# Design review: an antibody Fv against a Polynucleobacter lipocalin-like protein

The target is a lipocalin-like domain-containing protein from Polynucleobacter, possibly a single domain of it.

Target sequence: MLGTWTGMSNSAVSGAGHFHPTEAGKEKAVRFRSVEYVMVIDKEEGRNFVGSIGATNNKHSTDAKRKEVLMGAYAKDMKSGVMVNETGSFTFKLADSKNLEVCYTQVSASPKVASCFEMTKK

Starting Fv: VH: EVQLLESGGGLEQPGGSLRLSCVVSGFTFSKYGMNWVRQAPGKGLEWVAIISDDGEYKYHADSVKGRFTISRDDSKNTLFLQMNNLRAEDTAVYYCTTQPSDDDDTAKSFWGQGTLVTVSS VL: DIVMTQSPLSLPVSPGEPASISCRSTQSLNLELFYYLDWYLQKPGQSPQLLIYLASDRASGVPDRFSGSGSGTYFTLKISRVEAEDFGVYYCVQTLQRPLTFGQGTKLEIK

Predicted complex (target, then binder):
Amino acid sequence: MLGTWTGMSNSAVSGAGHFHPTEAGKEKAVRFRSVEYVMVIDKEEGRNFVGSIGATNNKHSTDAKRKEVLMGAYAKDMKSGVMVNETGSFTFKLADSKNLEVCYTQVSASPKVASCFEMTKK
Amino acid sequence: EVQLLESGGGLEQPGGSLRLSCVVSGFTFSKYGMNWVRQAPGKGLEWVAIISDDGEYKYHADSVKGRFTISRDDSKNTLFLQMNNLRAEDTAVYYCTTQPSDDDDTAKSFWGQGTLVTVSS
Amino acid sequence: DIVMTQSPLSLPVSPGEPASISCRSTQSLNLELFYYLDWYLQKPGQSPQLLIYLASDRASGVPDRFSGSGSGTYFTLKISRVEAEDFGVYYCVQTLQRPLTFGQGTKLEIK
């Protein structure tokens, strides 16, 4: 998985965010949203890898600079596995060398997120 | 050229009522959520209430819930705060302000000059 | 409620020197890698003005000597060189959930 991956999330999110008028501000209401994720994997060692993950909404110049450490492990098949960042966890499956399927969950704090989407290698 | 002009402050007794107004000009009022924020003399900032751009969502701080009501009239470009059952701890300068949004290409935070509310017997 | 704690509460600095102010939250301000933390400056006798939103984005018209950084529960506002117009009280505020909560303020003052 070494390299740079991008993809648009497809998320269900409970609560949170800057106040957005059209959602009627129900703090626990579920909203649907999409943001662009940028993942960079810069080291692999056996079944383990490390890198960073960030997000952008294409409206602000700072998006690529907000990166968290990402740590991951392959399952035995070397095609699927898990990754974690500070706040949540991913499961992944390589469809091929340039196409990745991911699901992200964040449940330990408000807000909560469930998201499954595709990433492609640049 | 943007202006937010608060009015309706003054001296009131405990248990009394006031209605604050904030008249807006220089931007499209209906596109913005709005807040009331207060500052007791010599103290820091305290958020009081928020209303969505369409008026469907209103949320009040626990310290004022049941006593204060935020509202808006977009045809008059005016934000309101109805303040009932006033207490001495409500003494503050009250600011109206816009809510920044992550959907906006440029974050805009406009604040009024404030209106003083004094609650004293 | 999310509690915001600023440090220091008073920061004496000479014009031309750098300044750094921190803000800590009792829980993460992260939603999909956006950090819902804003910075305001209140100059003497004035209303607050927005400097930084989403932890690191400068508001329109804010000079590039102001920068914000941080993630999770810890955030920093830096001024690379303090100018005379920068003195006043700085507030952080979390905008992740209701109620919106401010830090207690940091007074930047002439040394």
């Amino acid at each position: 998985m070494l390299g740079t991956w991008t993809g648009m999330s497809n998320s269900a999110v409970s609560g949170a965010g800057h106040f957005h008028p059209t959602e009627a501000g129900k703090e626990k209401a579920v909203r649907f949203r999409s943001v662009e994720y940028v993942m960079v994997i810069d080291k692999e060692e056996g079944r383990n890898f490390v890198g960073s993950i960030g997000a952008t909404n294409n409206k602000h110049s700072t998006d690529a600079k907000r990166k968290e450490v990402l740590m991951g492990a392959y399952a035995k098949d070397m095609k699927s596995g898990v990754m974690v960042n500070e706040t949540g966890s991913f499961t992944f499956k390589l469809a091929d060398s340039k196409n990745l399927e991911v699901c992200y969950t964040q449940v330990s704090a408000s807000p909560k997120v469930a998201s499954c989407f595709e990433m492609t290698k640049k | 050229e943007v202006q937010l002009l608060e009015s309706g402050g003054g001296l009131e007794q405990p248990g009394g009522s006031l209605r604050l107004s904030c008249v807006v000009s220089g931007f499209t009022f209906s596109k913005y959520g709005m807040n009331w924020v207060r500052q007791a003399p010599g103290k820091g900032l305290e958020w009081v209430a928020i209303i969505s751009d369409d008026g469907e969502y209103k949320y009040h701080a626990d310290s004022v819930k049941g006593r204060f009501t935020i509202s808006r009239d977009d045809s008059k470009n005016t934000l309101f705060l109805q303040m009932n059952n006033l207490r001495a701890e409500d003494t503050a300068v009250y600011y109206c302000t816009t809510q920044p949004s992550d959907d906006d290409d440029t974050a805009k935070s406009f604040w009024g000059q404030g209106t003083l509310v004094t609650v004293s017997s | 409620d999310i509690v915001m704690t600023q440090s220091p509460l008073s920061l004496p600095v000479s014009p031309g020197e750098p300044a750094s102010i921190s803000c800590r939250s009792t829980q993460s301000l992260n939603l999909e890698l956006f950090y819902y933390l804003d910075w305001y400056l209140q100059k003497p006798g004035q209303s607050p003005q927005l400097l930084i939103y989403l932890a690191s984005d400068r508001a329109s018209g804010v000079p590039d000597r102001f920068s914000g950084s941080g993630s999770g529960t810890y955030f920093t506002l830096k001024i690379s060189r303090v100018e005379a117009e920068d003195f006043g009280v700085y507030y952080c505020v979390q905008t992740l959930q209701r109620p919106l909560t401010f830090g207690q303020g940091t007074k930047l003052e002439i040394k």

The site combines a strand surface, including V13, R33, Y37, I53 and E68, with a mostly looped stretch from A16 to K28 and a loop from N57 to S61. Binder residues carry H: for the heavy chain or L: for the light, and target residues have no prefix, so H18 is a target histidine. Numbering is sequential along each chain.

All structures and binding changes here are computed predictions, not measurements. Each mutant is built on the baseline, the best design so far, and compared with it.

## 1. S to G at position H:101

In CDR-H3, H:S101 only grazes F19. The mutant ranks level with the baseline and is not kept. Glycine grazes P21 instead and H:Y59 meets G25, which suggests the serine side chain contributes little here.

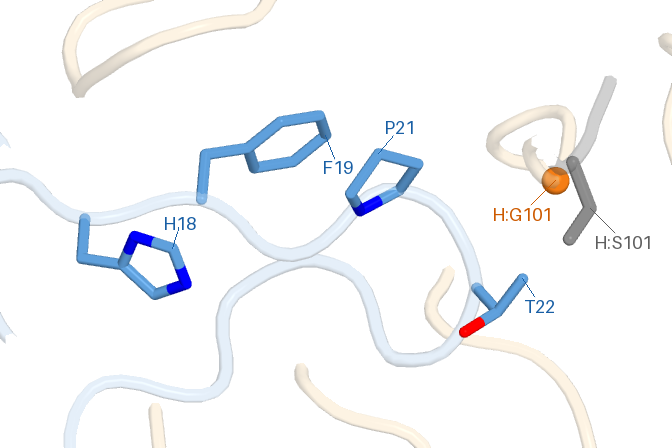
S to G at H:101, with the old side chain gray, the new residue orange and target residues H18, F19, P21 and T22 blue. These views use one predicted model apiece and draw its polar contacts as dashes; the description keeps to bonds found in a majority of the models.

## 2. L to R at position L:31

This CDR-L1 leucine nestles against V13, R33 and P111. The swap is predicted to diminish binding sharply and is dropped. No reliable pose emerges, but a long, positive side chain probably suits neither the nonpolar contacts nor the charge of R33.

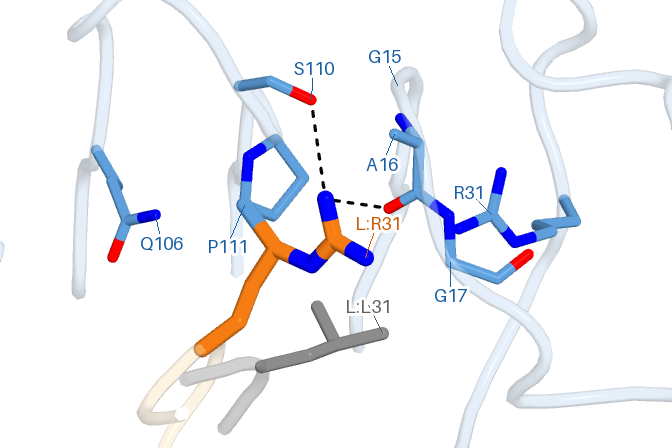
L to R at L:31, with A16, G17, R31, Q106 and P111 of the target.

## 3. Y to F at position H:57

H:Y57 in CDR-H2 lies against A24 and G25. The calculation has no clear preference, so the baseline stands. Phenylalanine rests on G25 and K26, and the hydroxyl appears dispensable.

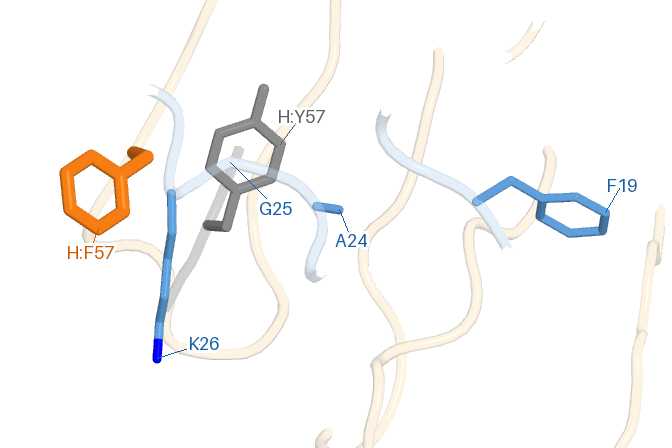
Y to F at H:57, near F19, A24, G25 and K26.

## 4. D to L at position H:53, E to S at position L:32

H:D53 touches P21. L:E32 hydrogen-bonds to S11 and Y37, forms a salt bridge with R33 and contacts V35 and V113. The pair ranks far lower and is discarded. Its pose is uncertain. Serine is too short and lacks the charge to reproduce the glutamate's network, the likelier cause, although neither swap is tested alone.

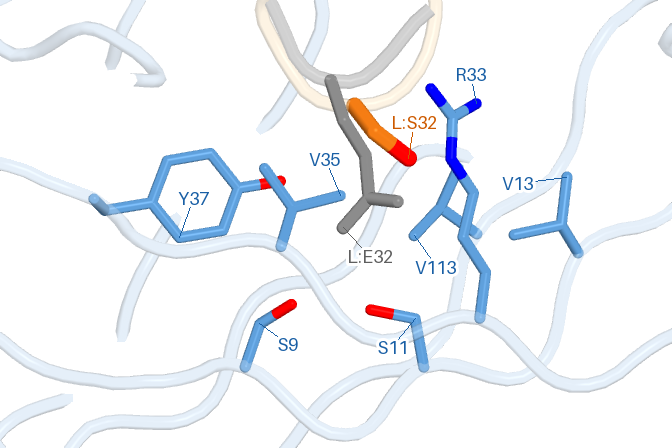
E to S at L:32, among S11, R33, V35, Y37 and V113.

## 5. D to T at position H:54

H:D54 makes only glancing contact with T22. The ranking hardly moves, and aspartate stays. Threonine finds no lasting partner, consistent with a position at the rim of this interface.

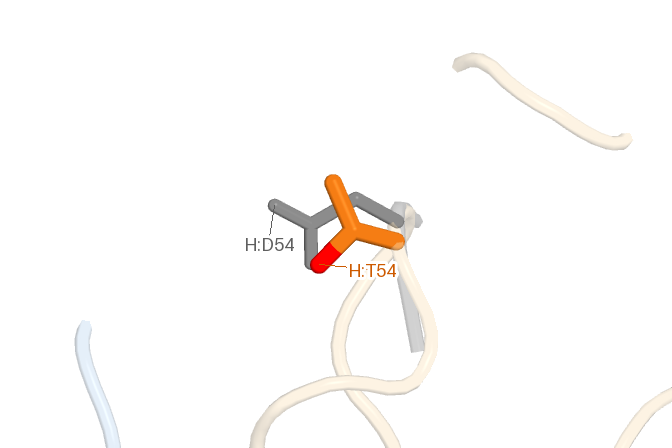
D to T at H:54, with the old binder overlaid on the new pose and no target residue near enough to draw.

## 6. Y to V at position H:57

This swap removes the ring lying on A24 and G25. It performs about as well as the baseline in silico and is not adopted. Valine still reaches G25, while the L:N30 backbone gains a hydrogen bond to Q106 and L:E32 loses its bond to Y37. An aromatic ring seems unnecessary here.

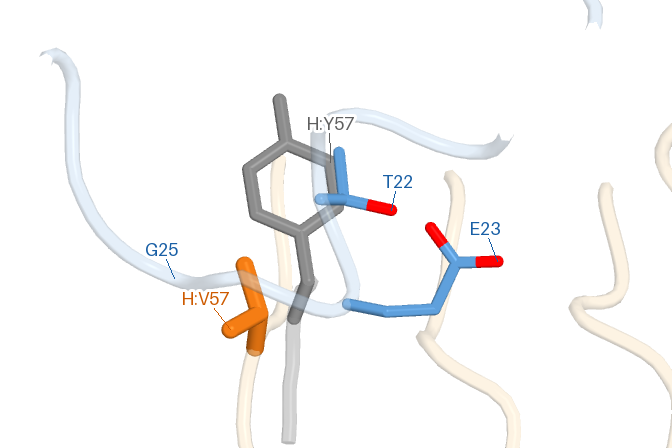
Y to V at H:57 near T22, E23 and G25, with the old binder overlaid on the new pose.

## 7. S to Q at position H:52, D to T at position H:53

Both original residues touch P21, the serine only faintly. Predicted binding is essentially unchanged, and neither swap is retained. H:Q52 contacts F19 and G25 and hydrogen-bonds to the K26 backbone, while H:T53 bonds to the E23 backbone. These bonds may only repay the cost of displacing water.

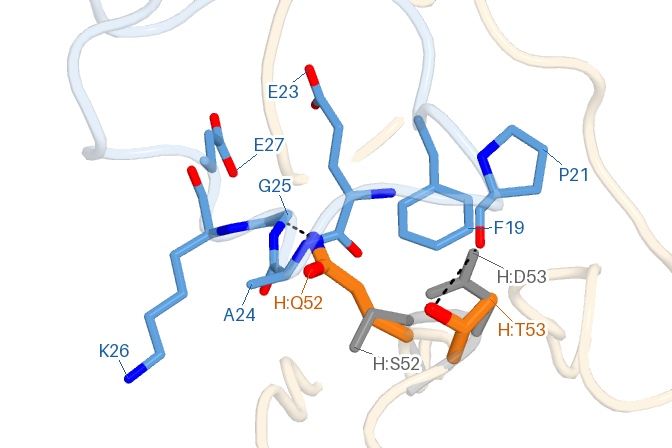
S to Q at H:52 and D to T at H:53 near F19, E23, G25 and K26, with the old binder overlaid on the new pose.

## 8. Y to D at position L:35, D to G at position L:57

L:Y35 leans on R66 and E68, hydrogen-bonding to the latter. L:D57 touches H60 and forms a salt bridge with R66. The calculation disfavors this mutant, so both residues stay. No dependable pose is available. A negative charge near E68, the missing salt bridge, or both could be responsible.

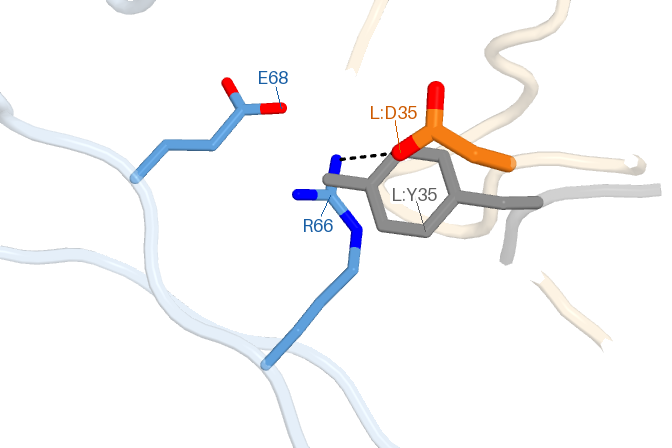
Y to D at L:35, beside R66 and E68.

## 9. N to A at position L:30

L:N30 hydrogen-bonds to E68 and contacts T87. The mutant ranks higher and becomes the baseline. Alanine keeps T87, gives up the E68 bond and bonds to Q106 through its backbone. A smaller side chain may let CDR-L1 settle more comfortably. The Q106 bond may not be the whole explanation, since mutant 6 gains it without improving.

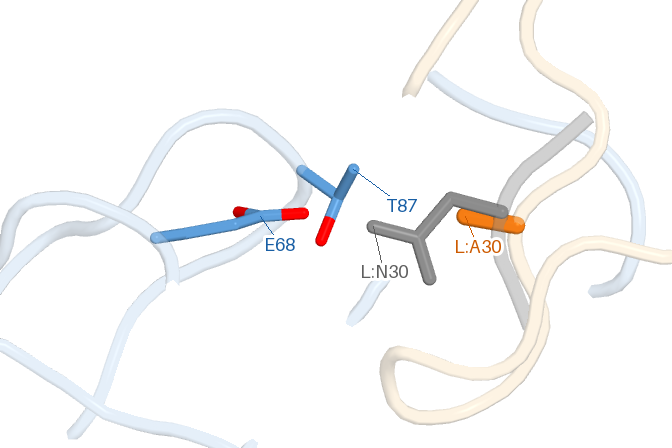
N to A at L:30, beside E68 and T87.

## 10. Q to V at position H:99, F to L at position L:34

In the baseline, H:Q99 touches F19 and P21, while L:F34 spans V35, A55, T56, N57 and R66. Together the swaps are predicted to boost binding, and both carry forward.

H:V99 keeps F19, and L:L34 keeps A55, T56 and N57. Backbone hydrogen bonds appear from H:D53 to P21 and from L:L31 to R33, while L:L33 leaves A55. Smaller nonpolar residues may let their neighbors seat better, but neither swap can be credited alone.

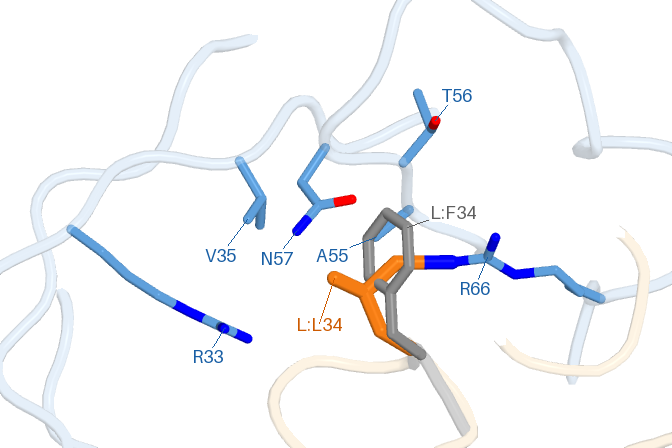
F to L at L:34, with V35, A55, T56, N57 and R66.

## 11. S to G at position L:56

L:S56 in CDR-L2 skims T62 and R66. The result is a near tie, leaving the baseline in place. Glycine has no persistent contact and L:R98 loses its touch on G25, both apparently minor losses.

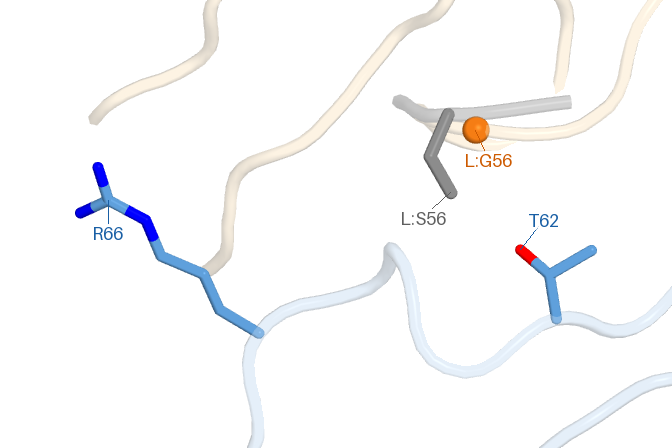
S to G at L:56, near T62 and R66.

## 12. S to F at position H:52

H:S52 now sits against A24. Phenylalanine is neither favored nor disfavored and is left out. Its ring meets G25 and K26, but the H:D53 backbone bond to P21 and the L:R98 contact with G25 disappear. There seems to be room for bulk, with no net reward.

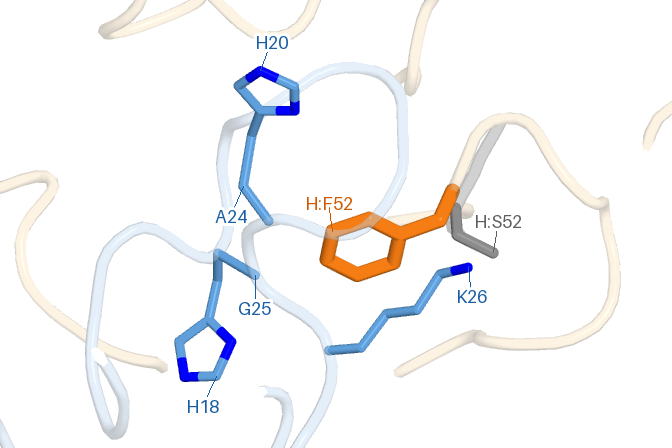
S to F at H:52, with A24, G25 and K26.

## 13. L to V at position L:33

L:L33 fits against Y37, I53, G54 and E68. The mutant underperforms in silico, so leucine remains. Valine keeps all those partners except Y37. L:E32 also loses its Y37 bond, L:A30 leaves T87 and H:D53 loses its P21 backbone bond, although L:S56 gains a bond to R66. The shorter, beta-branched side chain probably underfills the site and unsettles the loop.

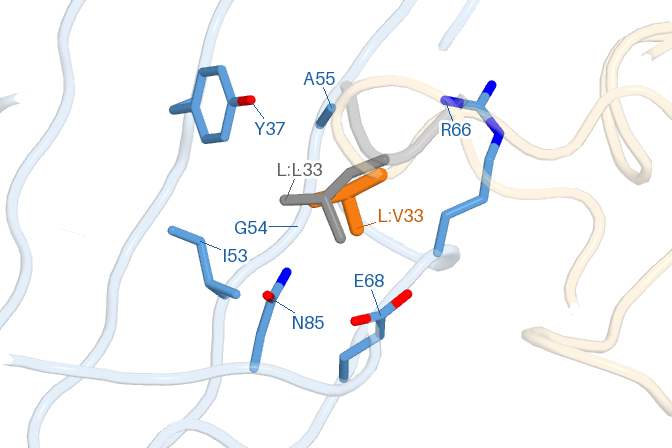
L to V at L:33, among Y37, I53, G54 and E68.

## 14. L to Y at position L:31, L to N at position L:33

L:L31 contacts V13, R33 and P111, with a backbone bond to R33, and L:L33 covers Y37, I53, G54 and E68. This mutant ranks much worse and is set aside. No trustworthy pose results. Excess bulk at L:31 and a polar amide against I53 are plausible causes that cannot be separated.

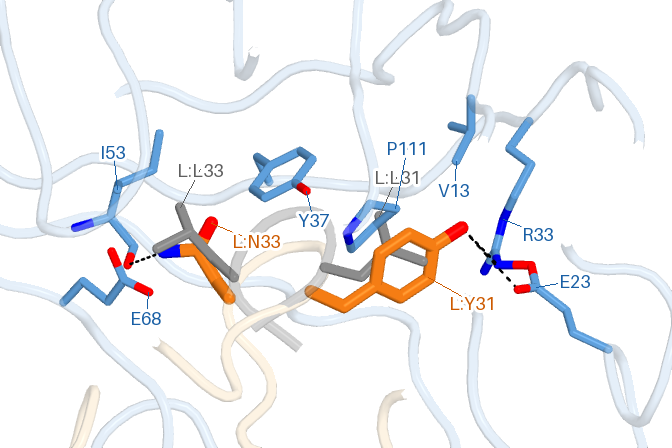
L to Y at L:31 and L to N at L:33, with V13, R33, Y37, I53, E68 and P111.

## 15. S to G at position H:101

In the current baseline, H:S101 rests on P21. The glycine mutant outperforms it in silico and takes its place.

H:G101 lightly brushes H18 through P21. H:Y32 now contacts P21, and H:G33 forms a backbone bond with it. H:D53 trades its P21 contacts for a salt bridge with K26, while H:D103 loses its bond to H20. Glycine's small size or flexibility may permit this rearrangement. The same swap is neutral in mutant 1, so its value appears to depend on the swaps adopted since.

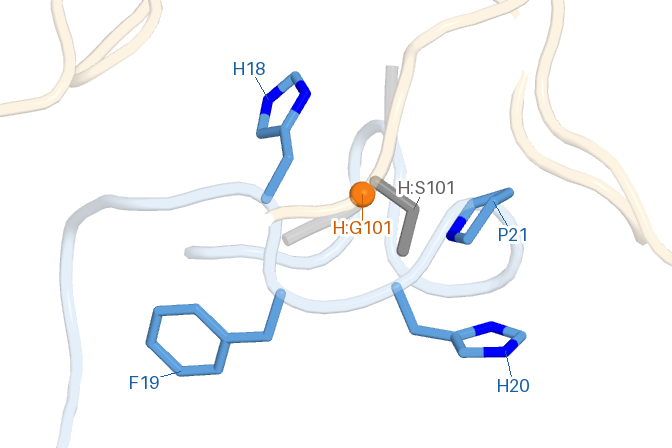
S to G at H:101, alongside H18, F19, H20 and P21.

## 16. R to S at position L:98

L:R98 in CDR-L3 forms a salt bridge with E27 but lies near the like-charged K28. The mutant ranks about the same, and arginine is retained. Serine hydrogen-bonds to E27 through both backbone and side chain, and H:T106 gains contact with H20. These additions and relief from repulsion may offset the lost bridge.

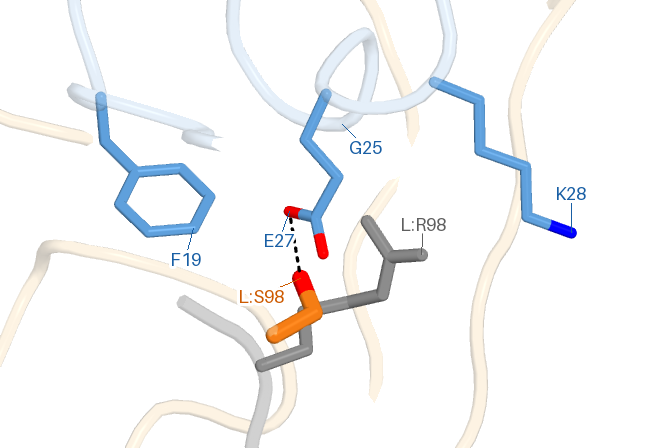
R to S at L:98, near F19, G25, E27 and K28.

## The resulting design

Mutant 15 is the overall best, ranking far higher than the start with a confidently predicted interface. It carries N to A at L:30, F to L at L:34, Q to V at H:99 and S to G at H:101.

Final Fv: VH: EVQLLESGGGLEQPGGSLRLSCVVSGFTFSKYGMNWVRQAPGKGLEWVAIISDDGEYKYHADSVKGRFTISRDDSKNTLFLQMNNLRAEDTAVYYCTTVPGDDDDTAKSFWGQGTLVTVSS VL: DIVMTQSPLSLPVSPGEPASISCRSTQSLALELLYYLDWYLQKPGQSPQLLIYLASDRASGVPDRFSGSGSGTYFTLKISRVEAEDFGVYYCVQTLQRPLTFGQGTKLEIK

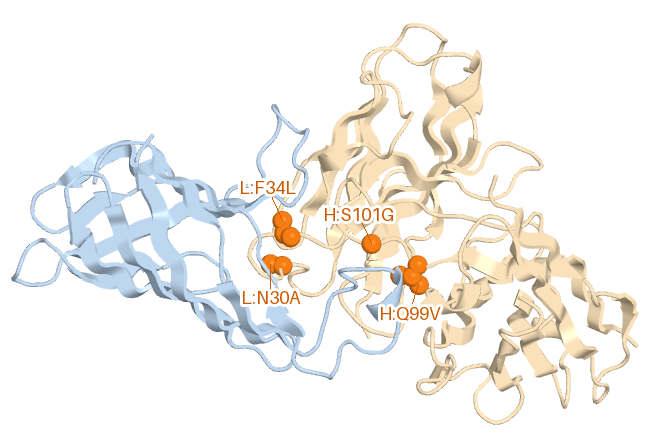
The whole final complex, with the target pale blue, the binder pale orange and side chains that differ from the start as orange spheres.

## What this target wants

The predictions favor a CDR-L1 anchor on the strand surface: leucine at L:31 against V13 and P111, glutamate at L:32 reaching S11, R33 and Y37, and leucine at L:33 against Y37 and I53. They disfavor arginine at L:31 and shortening L:33 to valine. L:E32, L:Y35 and L:D57 are also worth preserving, though each is changed only in a paired swap.

Around that anchor, the calculation prefers smaller residues: alanine at L:30, leucine at L:34 together with valine at H:99, and, with those in place, glycine at H:101 beside P21. The swaps tried in CDR-H2, at L:56 and at L:98 leave predicted binding about the same, even when they add bulk or hydrogen bonds.